Designing a minibinder against a GIY-YIG domain-containing protein

The target is a GIY-YIG domain-containing protein, or possibly one domain of it.

Target sequence: MTINNQKSLNNELCKIKNKPPTWSLYIVQTRFGHWYTGITVDVARRIATHQAGKGAKNLKGKGPLMLIHQQQVGTKSDASKLEYAIKKLPRAKKEAYVAAFKEGVNTAEFVKS

The site spans the target's N-terminal helix, where hydrophobic Leu9, Leu13 and Ile16 lie among polar neighbours, and a patch around its Trp23, Val41 and Lys76. The 65-residue binder meets it mainly through two helices.

Starting binder: SMKLYVDKNGYWFAMEDFNGNPFRAQVSKETYDVIMDVYRVRKPESYDEAEELGEQIVAAIKKYQ

None of these binders has been made or tested; structures and binding effects alike are predictions. Each step applies swaps to the binder's parent sequence, the best design so far. Swaps made together share the outcome, so explanations are inferences.

1. Q: After Val38 to Thr and Ser46 to Thr, does the binder bind the target more or less avidly? A: Apparently neither; predicted binding looks unchanged. In the first helix, the more polar Thr38 keeps valine's contact with target Lys17 but loses target Leu13. Loop position 46 makes no lasting contact either way. The parent sequence stays.

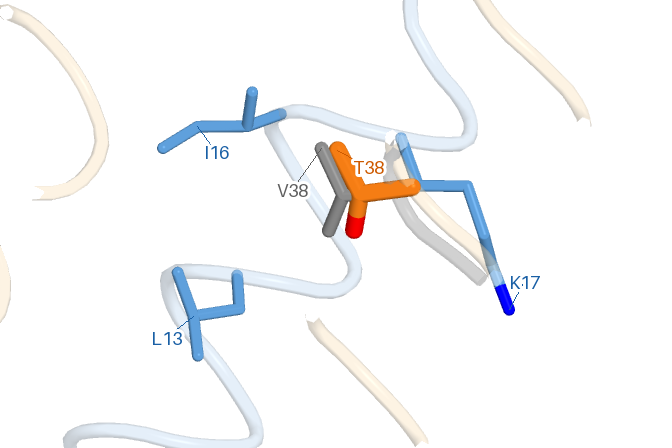
Val38 to Thr beside target Leu13, Ile16 and Lys17, with the old side chain gray, the new one orange and target residues blue. These views use one predicted model apiece and draw its polar contacts as dashes; a bond that most other predictions lack is treated as absent in the text.

2. Q: Statement: Glu55 to Trp, Ile61 to Val and Lys63 to Ile would impair recognition of the target. True? A: Not true; predicted recognition stays steady. These second-helix swaps remove salt bridges to target Arg46 and Glu12. However, Trp55 rests against target Arg45, Val61 still meets target Leu9, and binder Glu45 pairs with target Lys76, so gains may offset losses. No swap is kept.

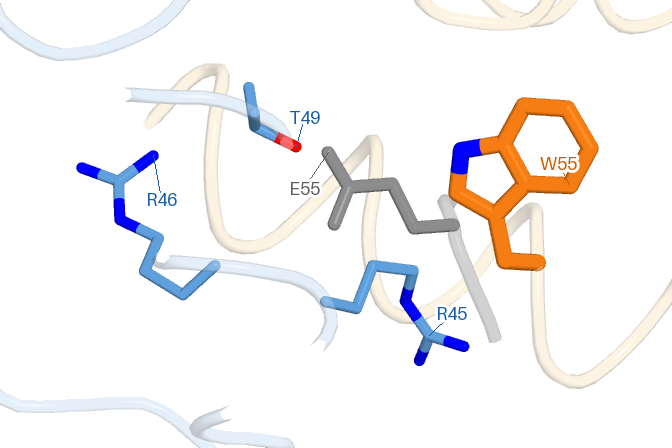
Glu55 to Trp, with target Arg45, Arg46 and Thr49.

3. Q: Will the target be bound less tightly after Asn19 to Asp, Ser28 to Glu and Glu30 to Gln? A: No, about equally tightly in the prediction. Loop position 28 trades its hydrogen bond to target Gln6 for simple packing, while positions 19 and 30 have little contact to lose. Binder Glu51 gains a salt bridge to target Arg46. The parent sequence stands.

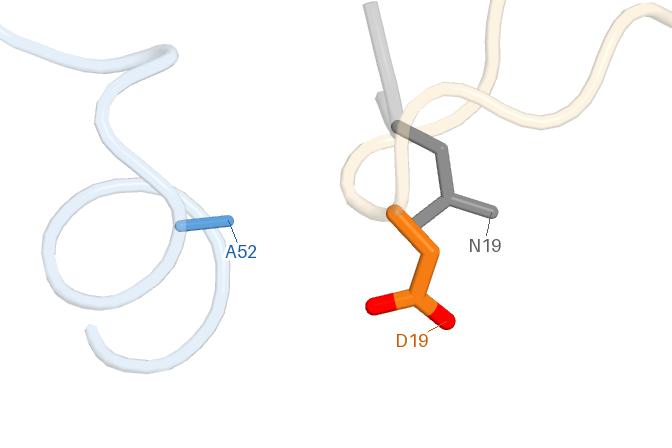
Asn19 to Asp near target Ala52.

4. Q: Assess whether Val38 to Ala, Glu52 to Gln, Ile57 to Val and Ile61 to Gln damage binding to the target. A: They do; predicted binding suffers badly, and no reliable complex emerges. In the parent sequence, Val38 and Ile57 cover target Leu13, Ile61 covers target Leu9, and Glu52 pairs with target Arg46. Smaller or more polar side chains plausibly weaken that hydrophobic cover, and glutamine cannot form the salt bridge. All are discarded.

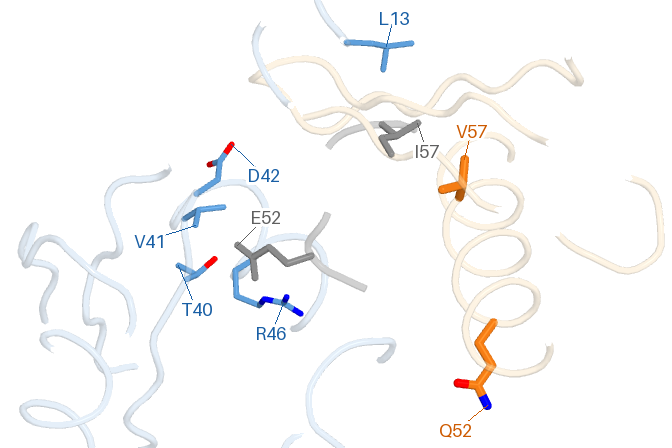
Glu52 to Gln and Ile57 to Val, laid onto the earlier pose, with target Leu13, Thr40, Val41 and Arg46.

5. Q: Compared with the parent sequence, does the version with Asn19 to Val, Glu49 to Ala and Glu55 to Lys have improved binding? A: No, predicted binding is on a par. Ala49 gives up packing on target Trp23 and the salt bridge to target Lys76. Lys55 switches partners from target Arg46 to the acidic Asp42, which may compensate, and Val19 makes no steady contact. Nothing carries forward.

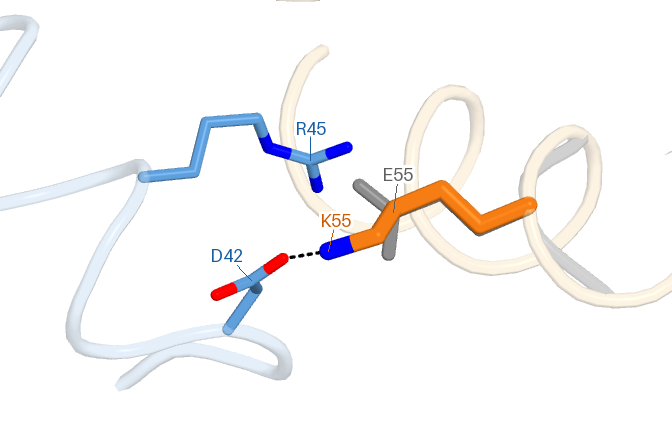
Glu55 to Lys with target Asp42 and Arg45, the old binder laid onto the new pose.

6. Q: After Phe18 to Lys, Asn19 to Asp, Arg42 to Tyr and Tyr64 to Leu, is binding more or less avid? A: Far less avid, the prediction suggests, with no dependable placement. In the parent sequence, Phe18 touches target Ala48, Arg42 hydrogen-bonds to the backbone of target Ile16, and Tyr64 lies across target Ser8, Leu9 and Glu12. Leucine lacks tyrosine's broad ring and hydroxyl, while tyrosine lacks arginine's flexible reach. The swaps are dropped.

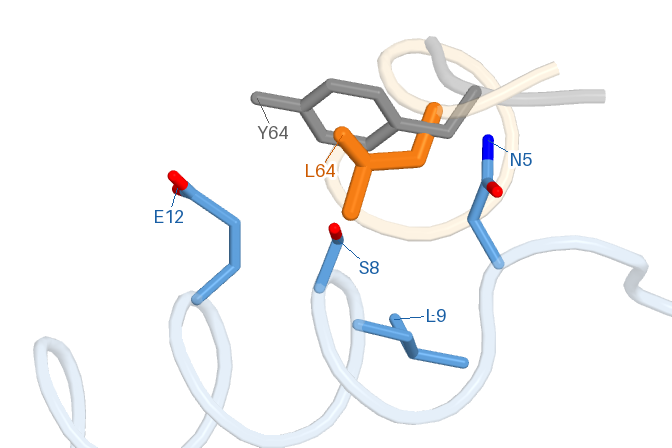
Tyr64 to Leu, with target Asn5, Ser8, Leu9 and Glu12.

7. Q: Statement: Glu30 to His, Val41 to Leu, Arg42 to Gln and Lys63 to Glu would impair recognition. True? A: True; predicted recognition is severely impaired, and the docking is uncertain. The original Val41 and Arg42 press against target Lys17, and the shorter glutamine may miss the backbone of target Ile16. Glu63 would also turn attraction to target Glu12 into repulsion. The parent sequence remains.

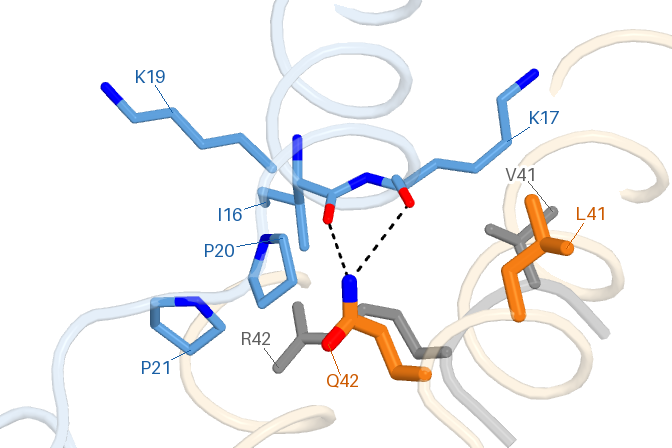
Arg42 to Gln and Val41 to Leu near target Ile16, Lys17 and Lys19.

8. Q: Will the target be bound less tightly after Glu52 to His and Glu55 to Asp? A: No, more tightly, as modelled. His52 gives up hydrogen bonds to target Thr40 and Val41, resting instead on target Val41 and Asp42. Both positions leave target Arg46, and Asp55 pairs with target Arg45 despite the like charge of target Asp42 nearby. Binder Glu51 and Glu45 gain salt bridges to target Arg45 and Lys76, respectively. This rearranged charge pairing may explain the gain. Both swaps enter the parent sequence.

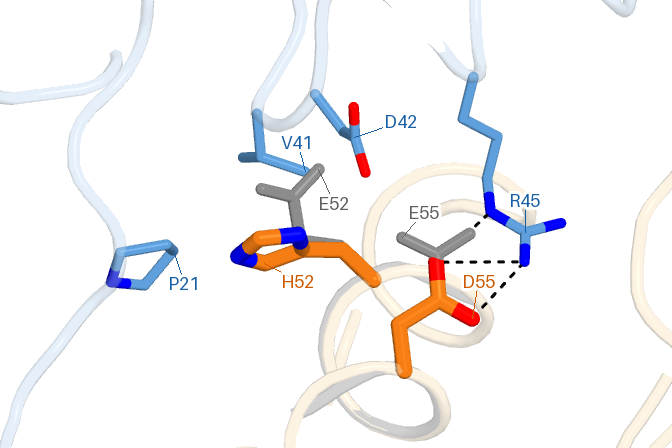
Glu52 to His and Glu55 to Asp with target Val41, Asp42 and Arg45, the old binder laid onto the new pose.

9. Q: Assess whether Glu30 to Ala, Thr31 to Gln and Gln56 to Phe damage binding. A: They do; modelled binding suffers. Gln31 still touches target Leu9 but loses threonine's hydrogen bond to target Asn10, perhaps because it is too long. Ala30 loses a glancing contact, and Phe56 meets target Ile16 just as glutamine does. Binder Glu49 also loses its salt bridge to target Lys76. None is retained.

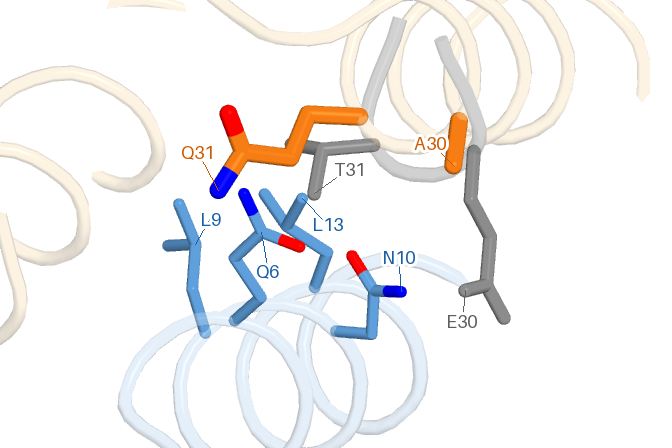
Thr31 to Gln and Glu30 to Ala, with target Gln6, Leu9, Asn10 and Leu13.

10. Q: Does the version with Asp17 to Glu, Val34 to Ile, Ile35 to Val and Glu49 to Gly improve on the parent sequence? A: No, predicted binding declines sharply, leaving no trustworthy pose. The original Asp17 only grazes target Arg45. Reshaping positions 34 and 35 may spoil the fit around target Leu13, while glycine removes the side chain that meets target Trp23 and Lys76 and may destabilize the second helix. The set is discarded.

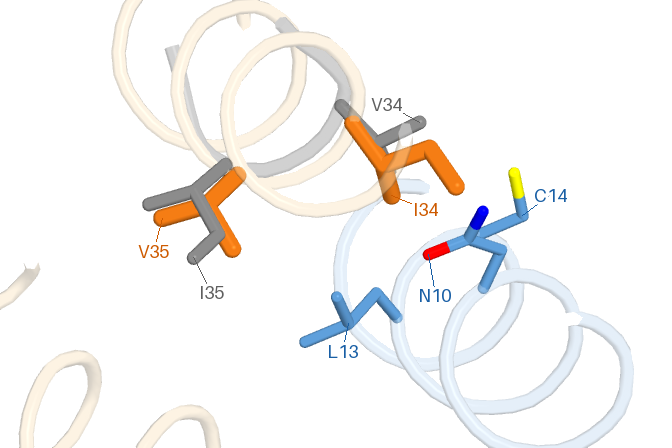
Val34 to Ile and Ile35 to Val, laid onto the earlier pose, with target Asn10, Leu13 and Cys14.

11. Q: After Met15 to Tyr, Phe18 to Gln and Tyr39 to Ile, is binding more or less avid? A: More avid, it seems from the prediction. Loop position 18 exchanges packing on target Ala48 for a hydrogen bond to target Thr49, whose hydroxyl suits a polar partner. Tyr15 and Ile39 make no lasting contact. Binder Asp48 newly engages target Thr40 and the backbone of target Val41, and Asp55 no longer crowds target Asp42, although Glu51 loses its salt bridge. All three swaps carry forward.

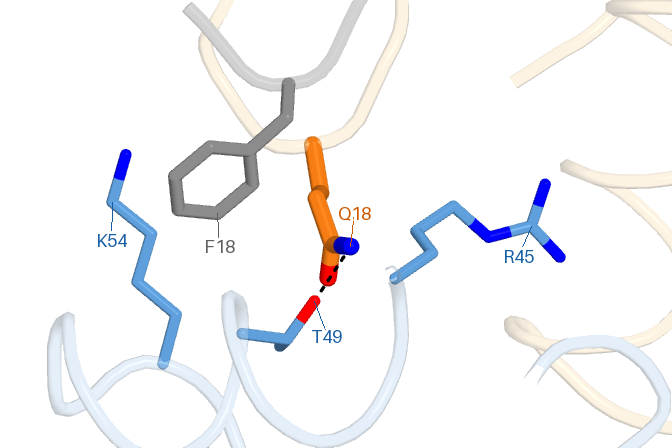
Phe18 to Gln with target Arg45, Thr49 and Lys54, the old binder laid onto the new pose.

12. Q: Statement: Ser28 to Gly, Ile35 to Ala and Glu49 to Lys would impair recognition. True? A: True; predicted recognition is greatly impaired. Gly28 loses the hydrogen bond to target Gln6, and Ala35 no longer reaches target Leu13. Lys49 still touches target Trp23 but brings positive charge toward target Lys76, which loses its salt bridges to binder positions 45 and 49. The parent sequence holds.

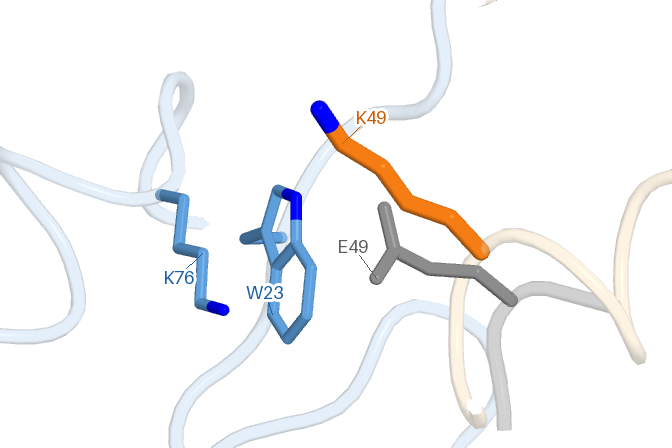
Glu49 to Lys, with target Trp23 and Lys76.

13. Q: Will the target be bound less tightly after Ser28 to Asp, Ile35 to Glu and Asp48 to Arg? A: Yes, far less tightly by prediction, and no credible complex forms. The original Asp48 hydrogen-bonds to target Thr40 and Val41 and pairs with target Arg45, which would likely repel arginine. Glu35 would put charge against hydrophobic target Leu13, and Asp28 may lose the bond to target Gln6. All are dropped.

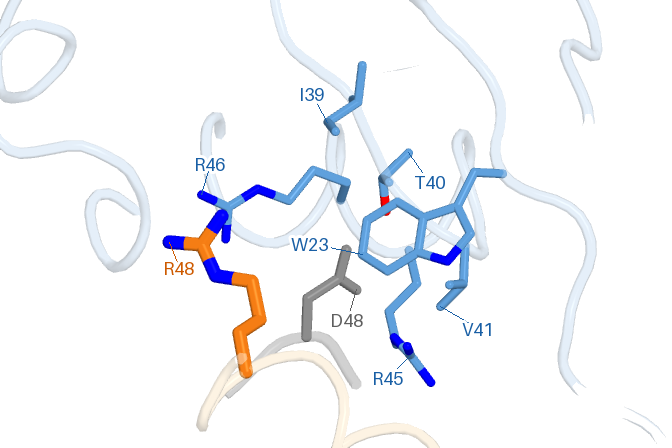
Asp48 to Arg, laid onto the earlier pose, with target Thr40, Val41, Arg45 and Arg46.

14. Q: Assess whether Ser28 to Leu, Glu30 to Asp, Asp48 to Leu and Glu49 to Leu damage binding. A: They do; computed binding suffers heavily. Positions 28 and 30 both lose hydrogen bonds to target Gln6. Leu48 and Leu49 still touch target Thr40 and Trp23, respectively, but the salt bridges to target Arg45 and Lys76 at these positions disappear. Hydrophobic contact seems a poor substitute for polar pairing here. Nothing is kept.

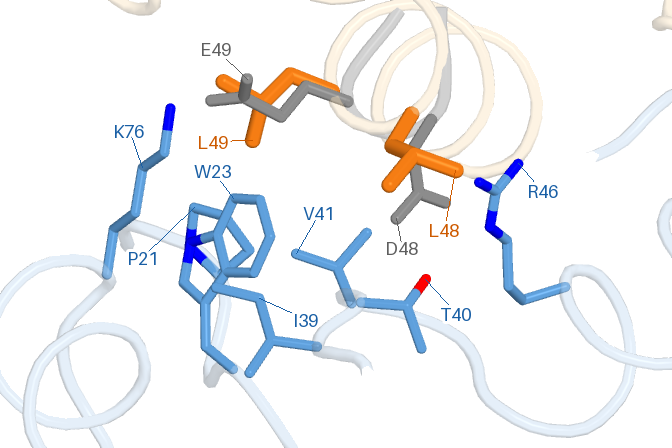
Asp48 to Leu and Glu49 to Leu, with target Trp23, Thr40, Arg46 and Lys76.

15. Q: Does the version with Gln18 to Glu, Val38 to Thr, Lys43 to Gly and Glu51 to Tyr improve on the parent sequence? A: Yes, predicted binding improves. Glu18 keeps the hydrogen bond to target Thr49 and adds a salt bridge to target Arg45, as binder Asp55 loses its own. Thr38 now hydrogen-bonds to the backbone of target Leu13, which it does not do in step 1. Gly43 and Tyr51 make little or no contact, so the new polar bonds are the likelier cause. All four join the parent sequence.

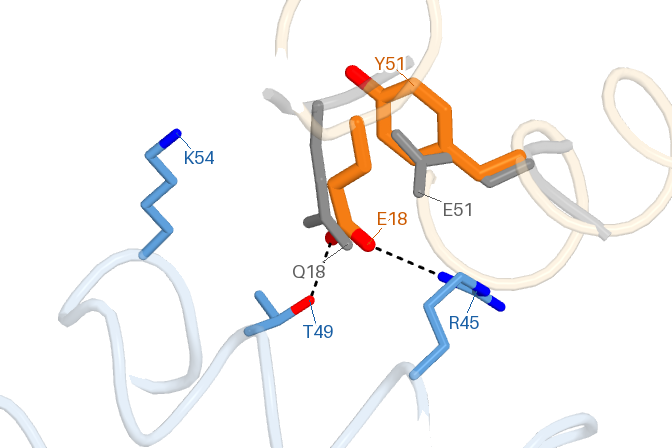
Gln18 to Glu and Glu51 to Tyr, with target Arg45, Thr49 and Lys54.

16. Q: After Asp37 to Phe and Glu49 to Arg, is binding more or less avid? A: Much less avid, according to the prediction. Phe37 merely brushes target Lys17, where aspartate forms a salt bridge. Arg49 keeps contact with target Trp23 but cannot pair with target Lys76. Binder Asp55 regains target Arg45, apparently too little to compensate. The parent sequence stays.

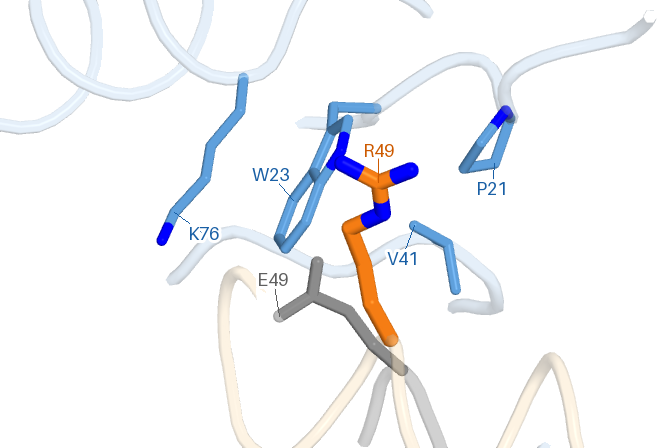
Glu49 to Arg, with target Pro21, Trp23, Val41 and Lys76.

The best design comes from step 15 and carries the swaps from steps 8, 11 and 15. It has a confidently modelled interface and is predicted to bind far better than the start.

Final binder: SMKLYVDKNGYWFAYEDENGNPFRAQVSKETYDVIMDTIRVRGPESYDEAYHLGDQIVAAIKKYQ

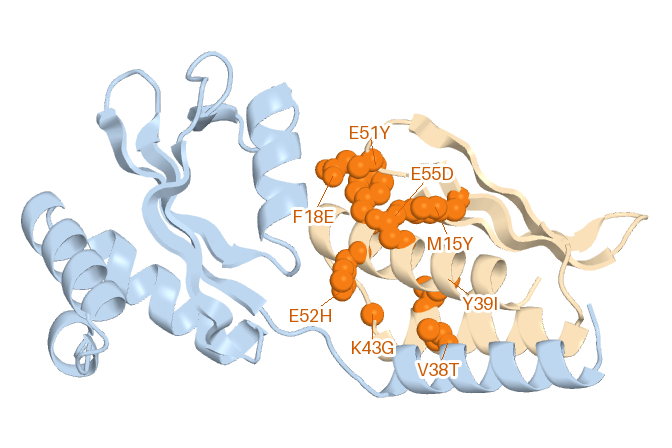
The final complex, with the target pale blue, the binder pale orange and side chains that differ from the start as orange spheres.

Along the target's N-terminal helix, the predictions favor hydrophobic cover for Leu9 and Leu13, supplied by binder Val34, Ile35, Ile57 and Ile61, with the ring of Tyr64 alongside. Polar binder residues border this cover: Ser28 and Glu30 bond to target Gln6, Thr31 to target Asn10, and Thr38 and Arg42 to the target's backbone.

The predictions also favor acids facing the target's basic residues: binder Glu18 and Asp48 at Arg45, Asp37 at Lys17, and Glu45 and Glu49 at Lys76. Binder His52 rests on target Val41, while positions 19 and 55 appear tolerant.

They disfavor sets of swaps that thin the hydrophobic cover, replace binder Arg42 or Tyr64, or put positive charge or leucine at positions 48 and 49, although Ala49 is tolerated in an early design. Since no swap is tried alone, each preference remains an inference.